Fitting a minibinder to a TetR-type regulator

A lone arginine stands at one edge of the site, beside a strip of mostly nonpolar helical surface. It belongs to the target, a Hyphomicrobiales protein containing a TetR transcriptional regulator C-terminal domain of the Proteobacteria type.

The target sequence: MLTRLGKAFVEFLCQPSGISPLRTVMSIAERMPEVGRSFYEAGPMCGITRLGAHLDAQVEARVLKIEDTEVAAAQALDSCQSTMFKPLLFNAGGAPTEERVAYVVGIAVRTFLAAYQRR

The starting minibinder, 76 residues long: MIEITDEDLEELLKALKEDKESAKDFLREKFGVSGDDEELRLLLVFAESAIENEGSPAGRFLLEMLKRLIRIFQRR

Predicted structure:
Amino acid sequence: MLTRLGKAFVEFLCQPSGISPLRTVMSIAERMPEVGRSFYEAGPMCGITRLGAHLDAQVEARVLKIEDTEVAAAQALDSCQSTMFKPLLFNAGGAPTEERVAYVVGIAVRTFLAAYQRR
Amino acid sequence: MIEITDEDLEELLKALKEDKESAKDFLREKFGVSGDDEELRLLLVFAESAIENEGSPAGRFLLEMLKRLIRIFQRR
Repeated sequence: MLTRLGKAFVEFLCQPSGISPLRTVMSIAERMPEVGRSFYEAGPMCGITRLGAHLDAQVEARVLKIEDTEVAAAQALDSCQSTMFKPLLFNAGGAPTEERVAYVVGIAVRTFLAAYQRR
Repeated sequence: MIEITDEDLEELLKALKEDKESAKDFLREKFGVSGDDEELRLLLVFAESAIENEGSPAGRFLLEMLKRLIRIFQRR
């Protein structure tokens, strides 16, 4: 589940039609903070809330042990972007390959499970 | 609050497929958007991205953002 969500998230942002709106919002957010807030609430916060709810269910089922599921969800999604999102955001690299995305997301999932899987 | 219908958004995207000035005119006339160049540019960026992502979850997100941004820019 985390693998699928992480992959979809990165795949959207790593296309011109995903990254261009983001760059534009970032360029205006200081002057118009309501634009920045609206983007965050509709996109990133919604994703964090959805994954957090799933993690809550996993904690209730005693599959995972997590102190703060909101933070864990946010960190999991952030870690799926490593080495790929920021270079694209700053136009310092091209779109990652599907193989590269799967590789990075795989590391993120293994790190997450190492931290939170019940012993 | 001024309601922005799905039909209105479809009409905006249709106007943008013709050219950027038609879309800007539609935004000004239909929604009363102020006409600030930066604000119009932001709206058009989201509209263009929505066109490229029609029929997908990403496209639905972009249309939702477009509605929110139009509401912000009305009466500015």

All structures and outcomes here were computed, and none was confirmed by experiment.

The binder's third helix ran from that arginine, R31, past target V25 and P21 to S17. Its fourth helix covered target F12, F39, V35 and M32. Each candidate was made from the baseline, the best design up to that point, and compared with it.

L62Y was predicted to strengthen binding. In the fourth helix, leucine had touched only target F12. Tyrosine kept that contact, reached P21 and formed a hydrogen bond with the backbone of S17, so a ring with a polar tip seemed to suit this spot. The candidate became the baseline.

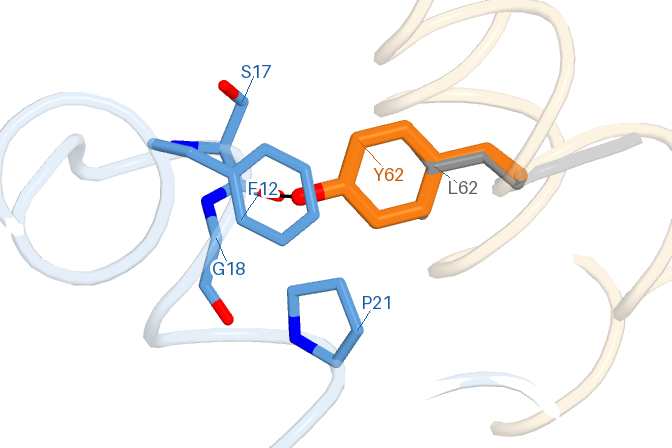
Binder L62Y, with the old side chain in gray, the new one in orange, and target F12, S17, G18 and P21 in blue. Only one of the repeated predictions is pictured each time, with dashes for its possible hydrogen bonds; the text follows the consensus of the predictions, so the two can differ.

D36Q/A58V left predicted affinity about the same. Glutamine gave up the salt bridge from the binder's loop to target R31, while valine rested on target F12 as alanine had. Nonpolar contacts gained elsewhere may have offset the lost charge pairing. The baseline stayed.

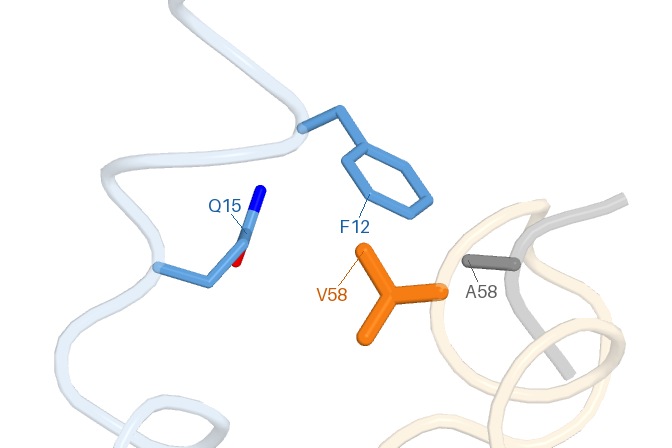
Binder A58V beside target F12 and Q15.

With F46H, predicted affinity was lower. The third-helix phenylalanine had lain against target P21, V25 and F39, whereas the smaller, more polar histidine reached only P21. That probably left a hydrophobic patch poorly covered, and the candidate was dropped.

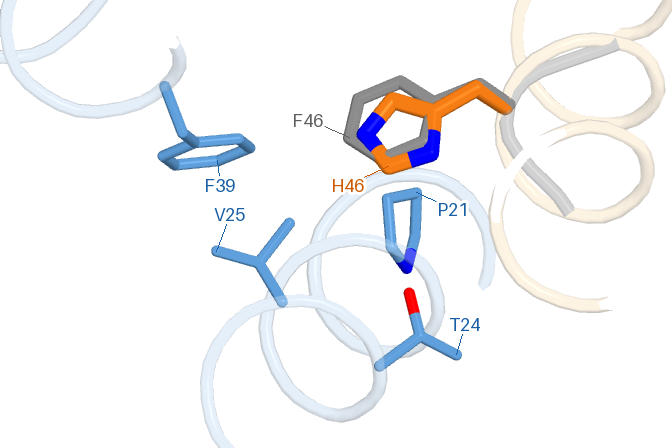
Binder F46H with target P21, T24, V25 and F39.

F73I gave higher predicted affinity and was carried forward. Near the end of the fourth helix, phenylalanine had leaned on target M32, which isoleucine only grazed. Binder E38 regained a contact with target I28, but other contacts disappeared. Less bulk may have helped, though the contacts alone did not explain the gain.

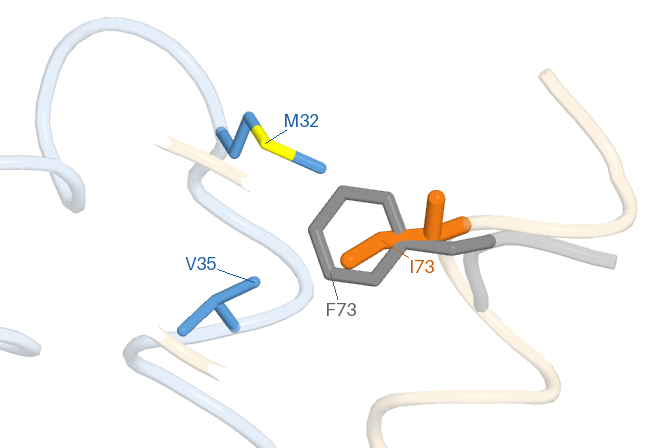
Binder F73I near target M32 and V35.

A58H made no appreciable difference to predicted affinity and was not kept. Histidine, like alanine, touched only target F12, so the added ring found no new partner.

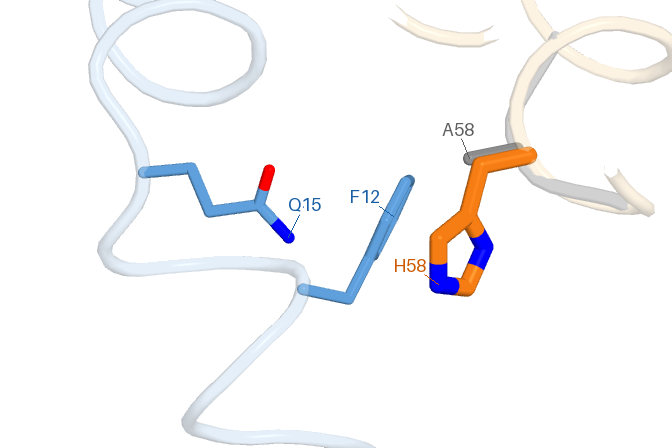
Binder A58H beside target F12 and Q15.

D36W was predicted to weaken binding and was discarded. Aspartate had paired with target R31, but tryptophan made no steady contact, and binder E39 lost its salt bridge to the same arginine. The cost plausibly came from leaving that positive charge with fewer acidic partners.

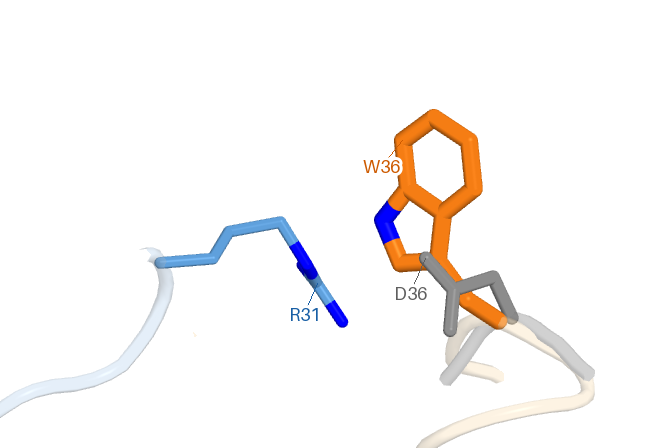
Binder D36W and target R31.

Predicted affinity was lower for D36E/F61Y, so the baseline held. Glutamate kept the negative charge yet lost the bridge to target R31. In the fourth helix, tyrosine retained phenylalanine's contacts with target F12, A42 and G43 but let go of F39. Either loss could have been responsible.

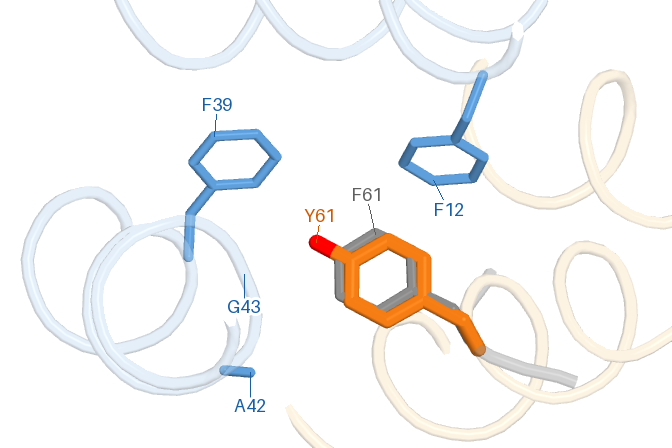
Binder F61Y among target F12, F39, A42 and G43.

I73W was predicted to weaken binding greatly. Tryptophan pressed on target M32, which isoleucine had hardly reached, but binder D36 and E39 lost their bridges to target R31, and binder L42 came off target V25. The large ring may have displaced its neighbours, consistent with the preference for isoleucine over phenylalanine. Isoleucine stayed.

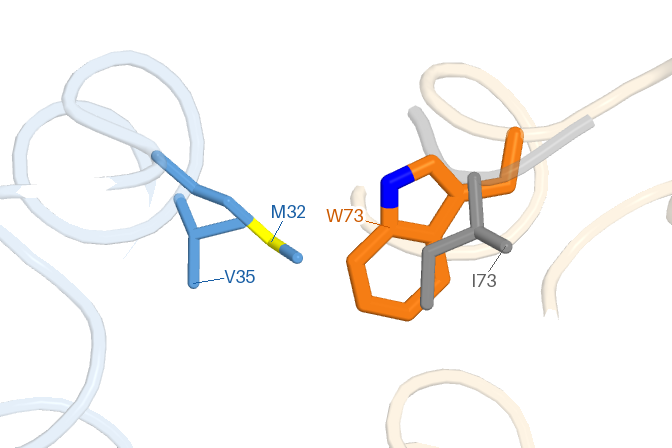
Binder I73W near target M32 and V35.

For F46H/L69F, predicted affinity was higher, and both substitutions entered the baseline. Histidine again kept target P21 while giving up V25 and F39. This time the new ring at binder position 69 covered both, along with target V35, the leucine's only partner. Since F46H alone had been unfavorable on an earlier baseline, the fourth helix plausibly took over a job from the third. L69F was never tried alone, so the separate contributions remained unknown.

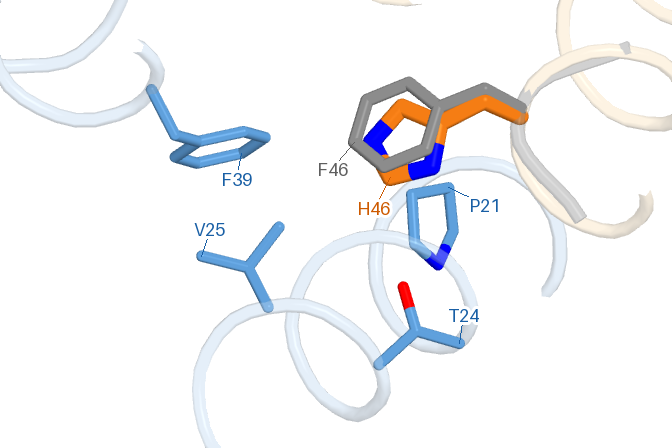
Binder F46H facing target P21, T24, V25 and F39.

A58Q/F61Q came out lower in predicted affinity and was set aside. Binder Q58 still touched target F12. Binder Q61 hydrogen bonded to the backbone of target A42 but lost phenylalanine's contacts with F39 and G43, and binder F69 slipped off target V25. The polar bond apparently did not repay the lost packing.

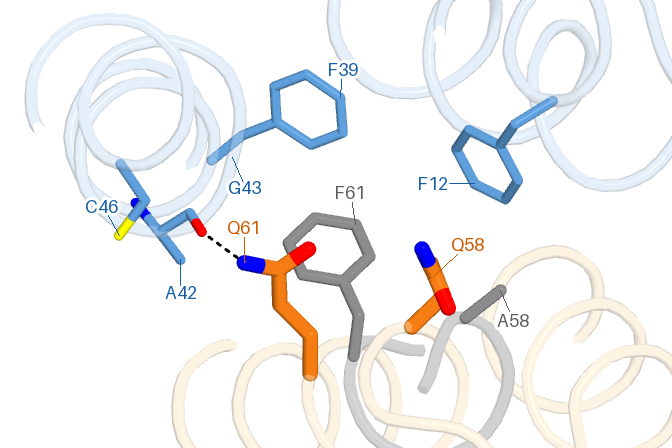
Binder A58Q/F61Q with target F12, F39, A42 and G43.

Predicted affinity was far lower with E39Y/M65I, and neither substitution was kept. Tyrosine touched target I28 and M32 but could not replace glutamate's salt bridge to R31. Methionine had stretched across target S38, F39 and A42, while the shorter, branched isoleucine met only F39. Lost charge, lost reach or both could have mattered.

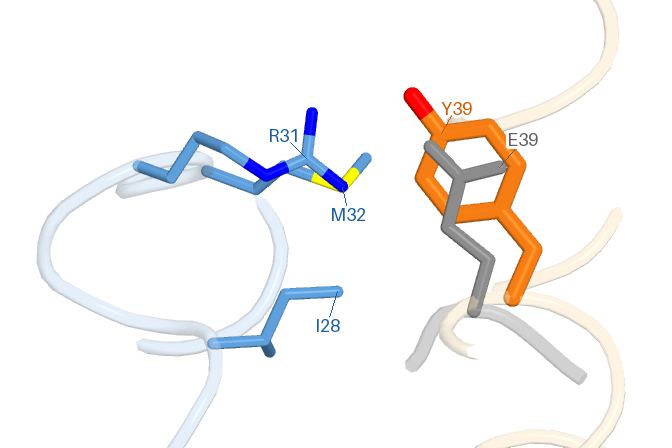
Binder E39Y beside target I28, R31 and M32.

L42Q/E52D was predicted to weaken binding sharply and was dropped. The third-helix leucine had nestled among target T24, V25 and V35. Glutamine formed hydrogen bonds to T24 and the V25 backbone and touched I28, but lost V35. Aspartate kept glutamate's contact with target S17. Burying a polar amide seemed the likelier cause, although the pair was not separated.

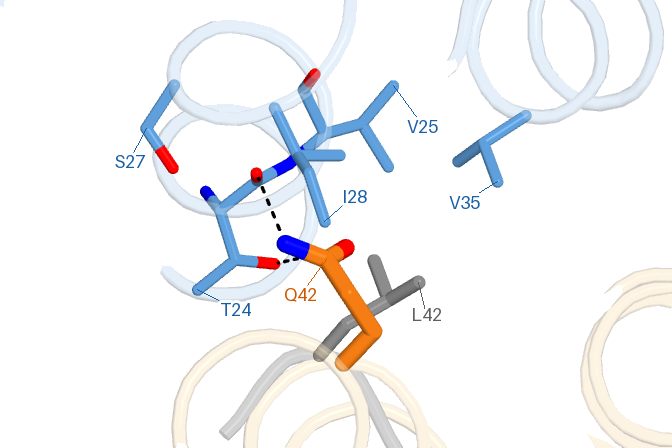
Binder L42Q among target T24, V25, S27, I28 and V35.

F69Y led to lower predicted affinity, so phenylalanine remained. Tyrosine still lay on target V25 and V35 and added a hydrogen bond to the V35 backbone, but it lost target F39. Accommodating the hydroxyl may have drawn the ring away from its aromatic partner.

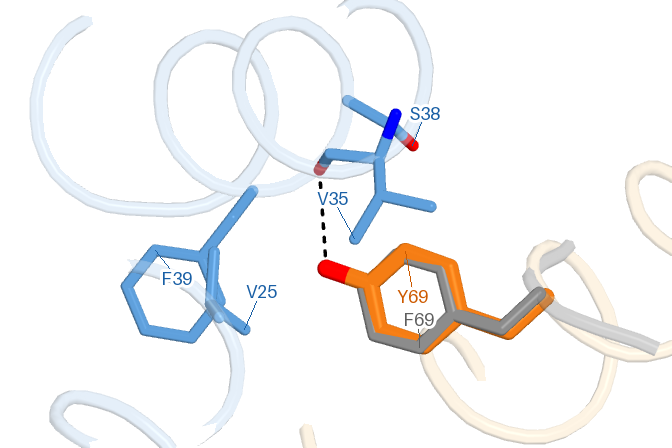
Binder F69Y with target V25, V35, S38 and F39.

With A58F, predicted affinity was essentially unchanged, and the baseline stood. Phenylalanine simply inherited alanine's contact with target F12, suggesting that size mattered little here.

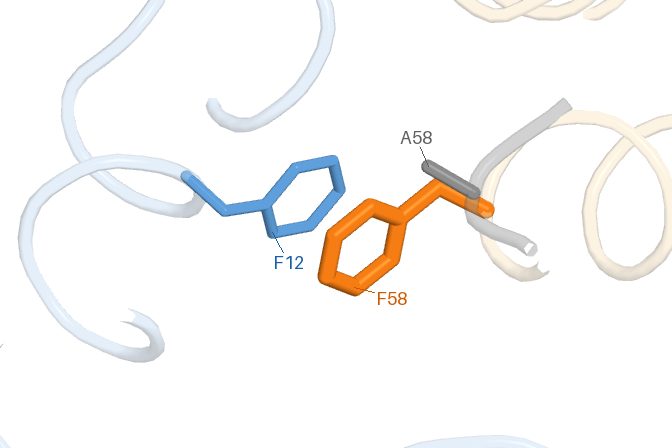
Binder A58F next to target F12.

L42F gave much lower predicted affinity and was rejected. The ring kept leucine's contacts with target T24, V25 and V35 and added I28. Meanwhile, binder E38 lost both its contact with target I28 and its hydrogen bond to S27. The extra bulk probably crowded this part of the interface.

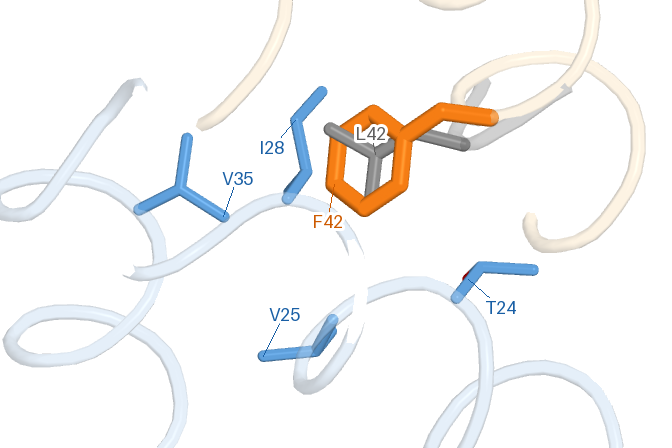
Binder L42F among target T24, V25, I28 and V35.

L42V/F61Y was predicted to weaken binding and went no further. The shorter valine touched target T24 and I28 but no longer reached V25 or V35. Tyrosine traded target F39 for F12. Both substitutions withdrew from the central hydrophobic patch, and neither could be singled out.

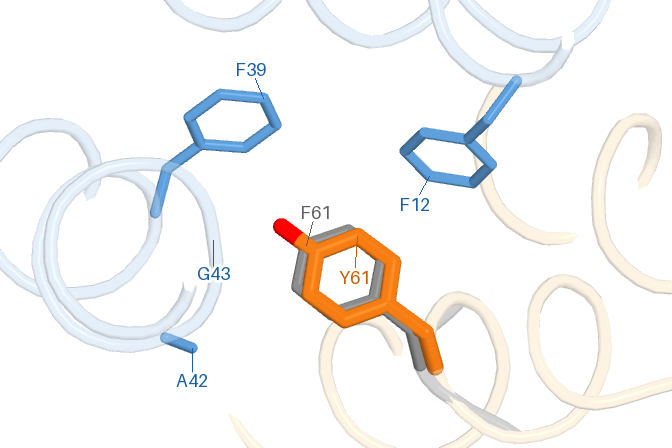
Binder F61Y facing target F12, F39, A42 and G43.

With L42H, predicted affinity was far lower, and leucine was retained. Histidine held target T24 and V25 but lost V35, and binder E38 came off target I28. A rigid, polar ring appeared poorly matched to a spot lined with valines.

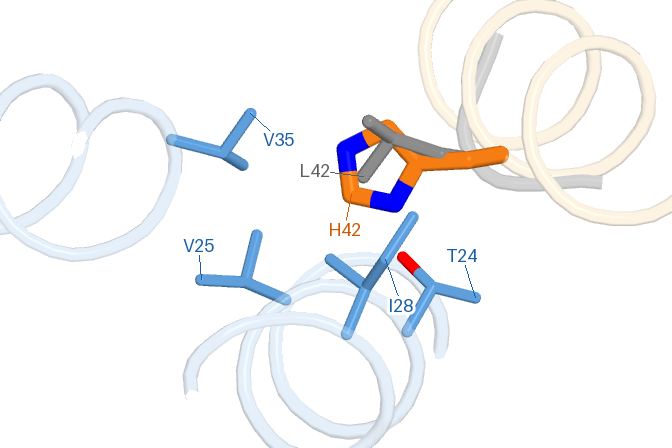
Binder L42H with target T24, V25, I28 and V35.

The best design overall carried F46H/L62Y/L69F/F73I. Its predicted affinity was far higher than that of the start, and its interface was modelled with confidence.

The final sequence: MIEITDEDLEELLKALKEDKESAKDFLREKFGVSGDDEELRLLLVHAESAIENEGSPAGRFYLEMLKRFIRIIQRR

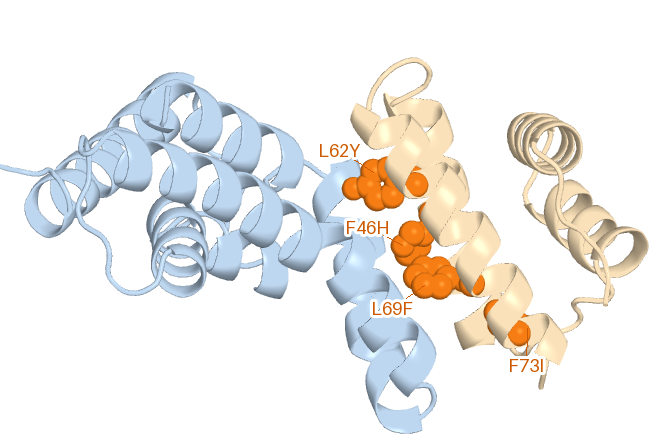
The whole final complex, with the target in pale blue, the binder in pale orange and the side chains of F46H/L62Y/L69F/F73I as orange spheres.

The predictions favored a binder that covered target V25, V35 and F39 with well-fitted nonpolar side chains. On the binder, that meant leucine at 42, phenylalanine at 61 and 69, and methionine at 65, although 61 and 65 were only changed in pairs. Histidine at 46 was favored only alongside F69. Around this core, the preferred designs had tyrosine at 62 reaching the backbone of target S17, a modest isoleucine at 73, and acidic D36, E38 and E39 around target R31. Binder position 58 accepted varied side chains without benefit. The changes to avoid were polar or aromatic residues at binder 42, a bulky ring at 73, tryptophan in place of the loop aspartate, and polar groups at 61 or 69 that gave up contact with target F39.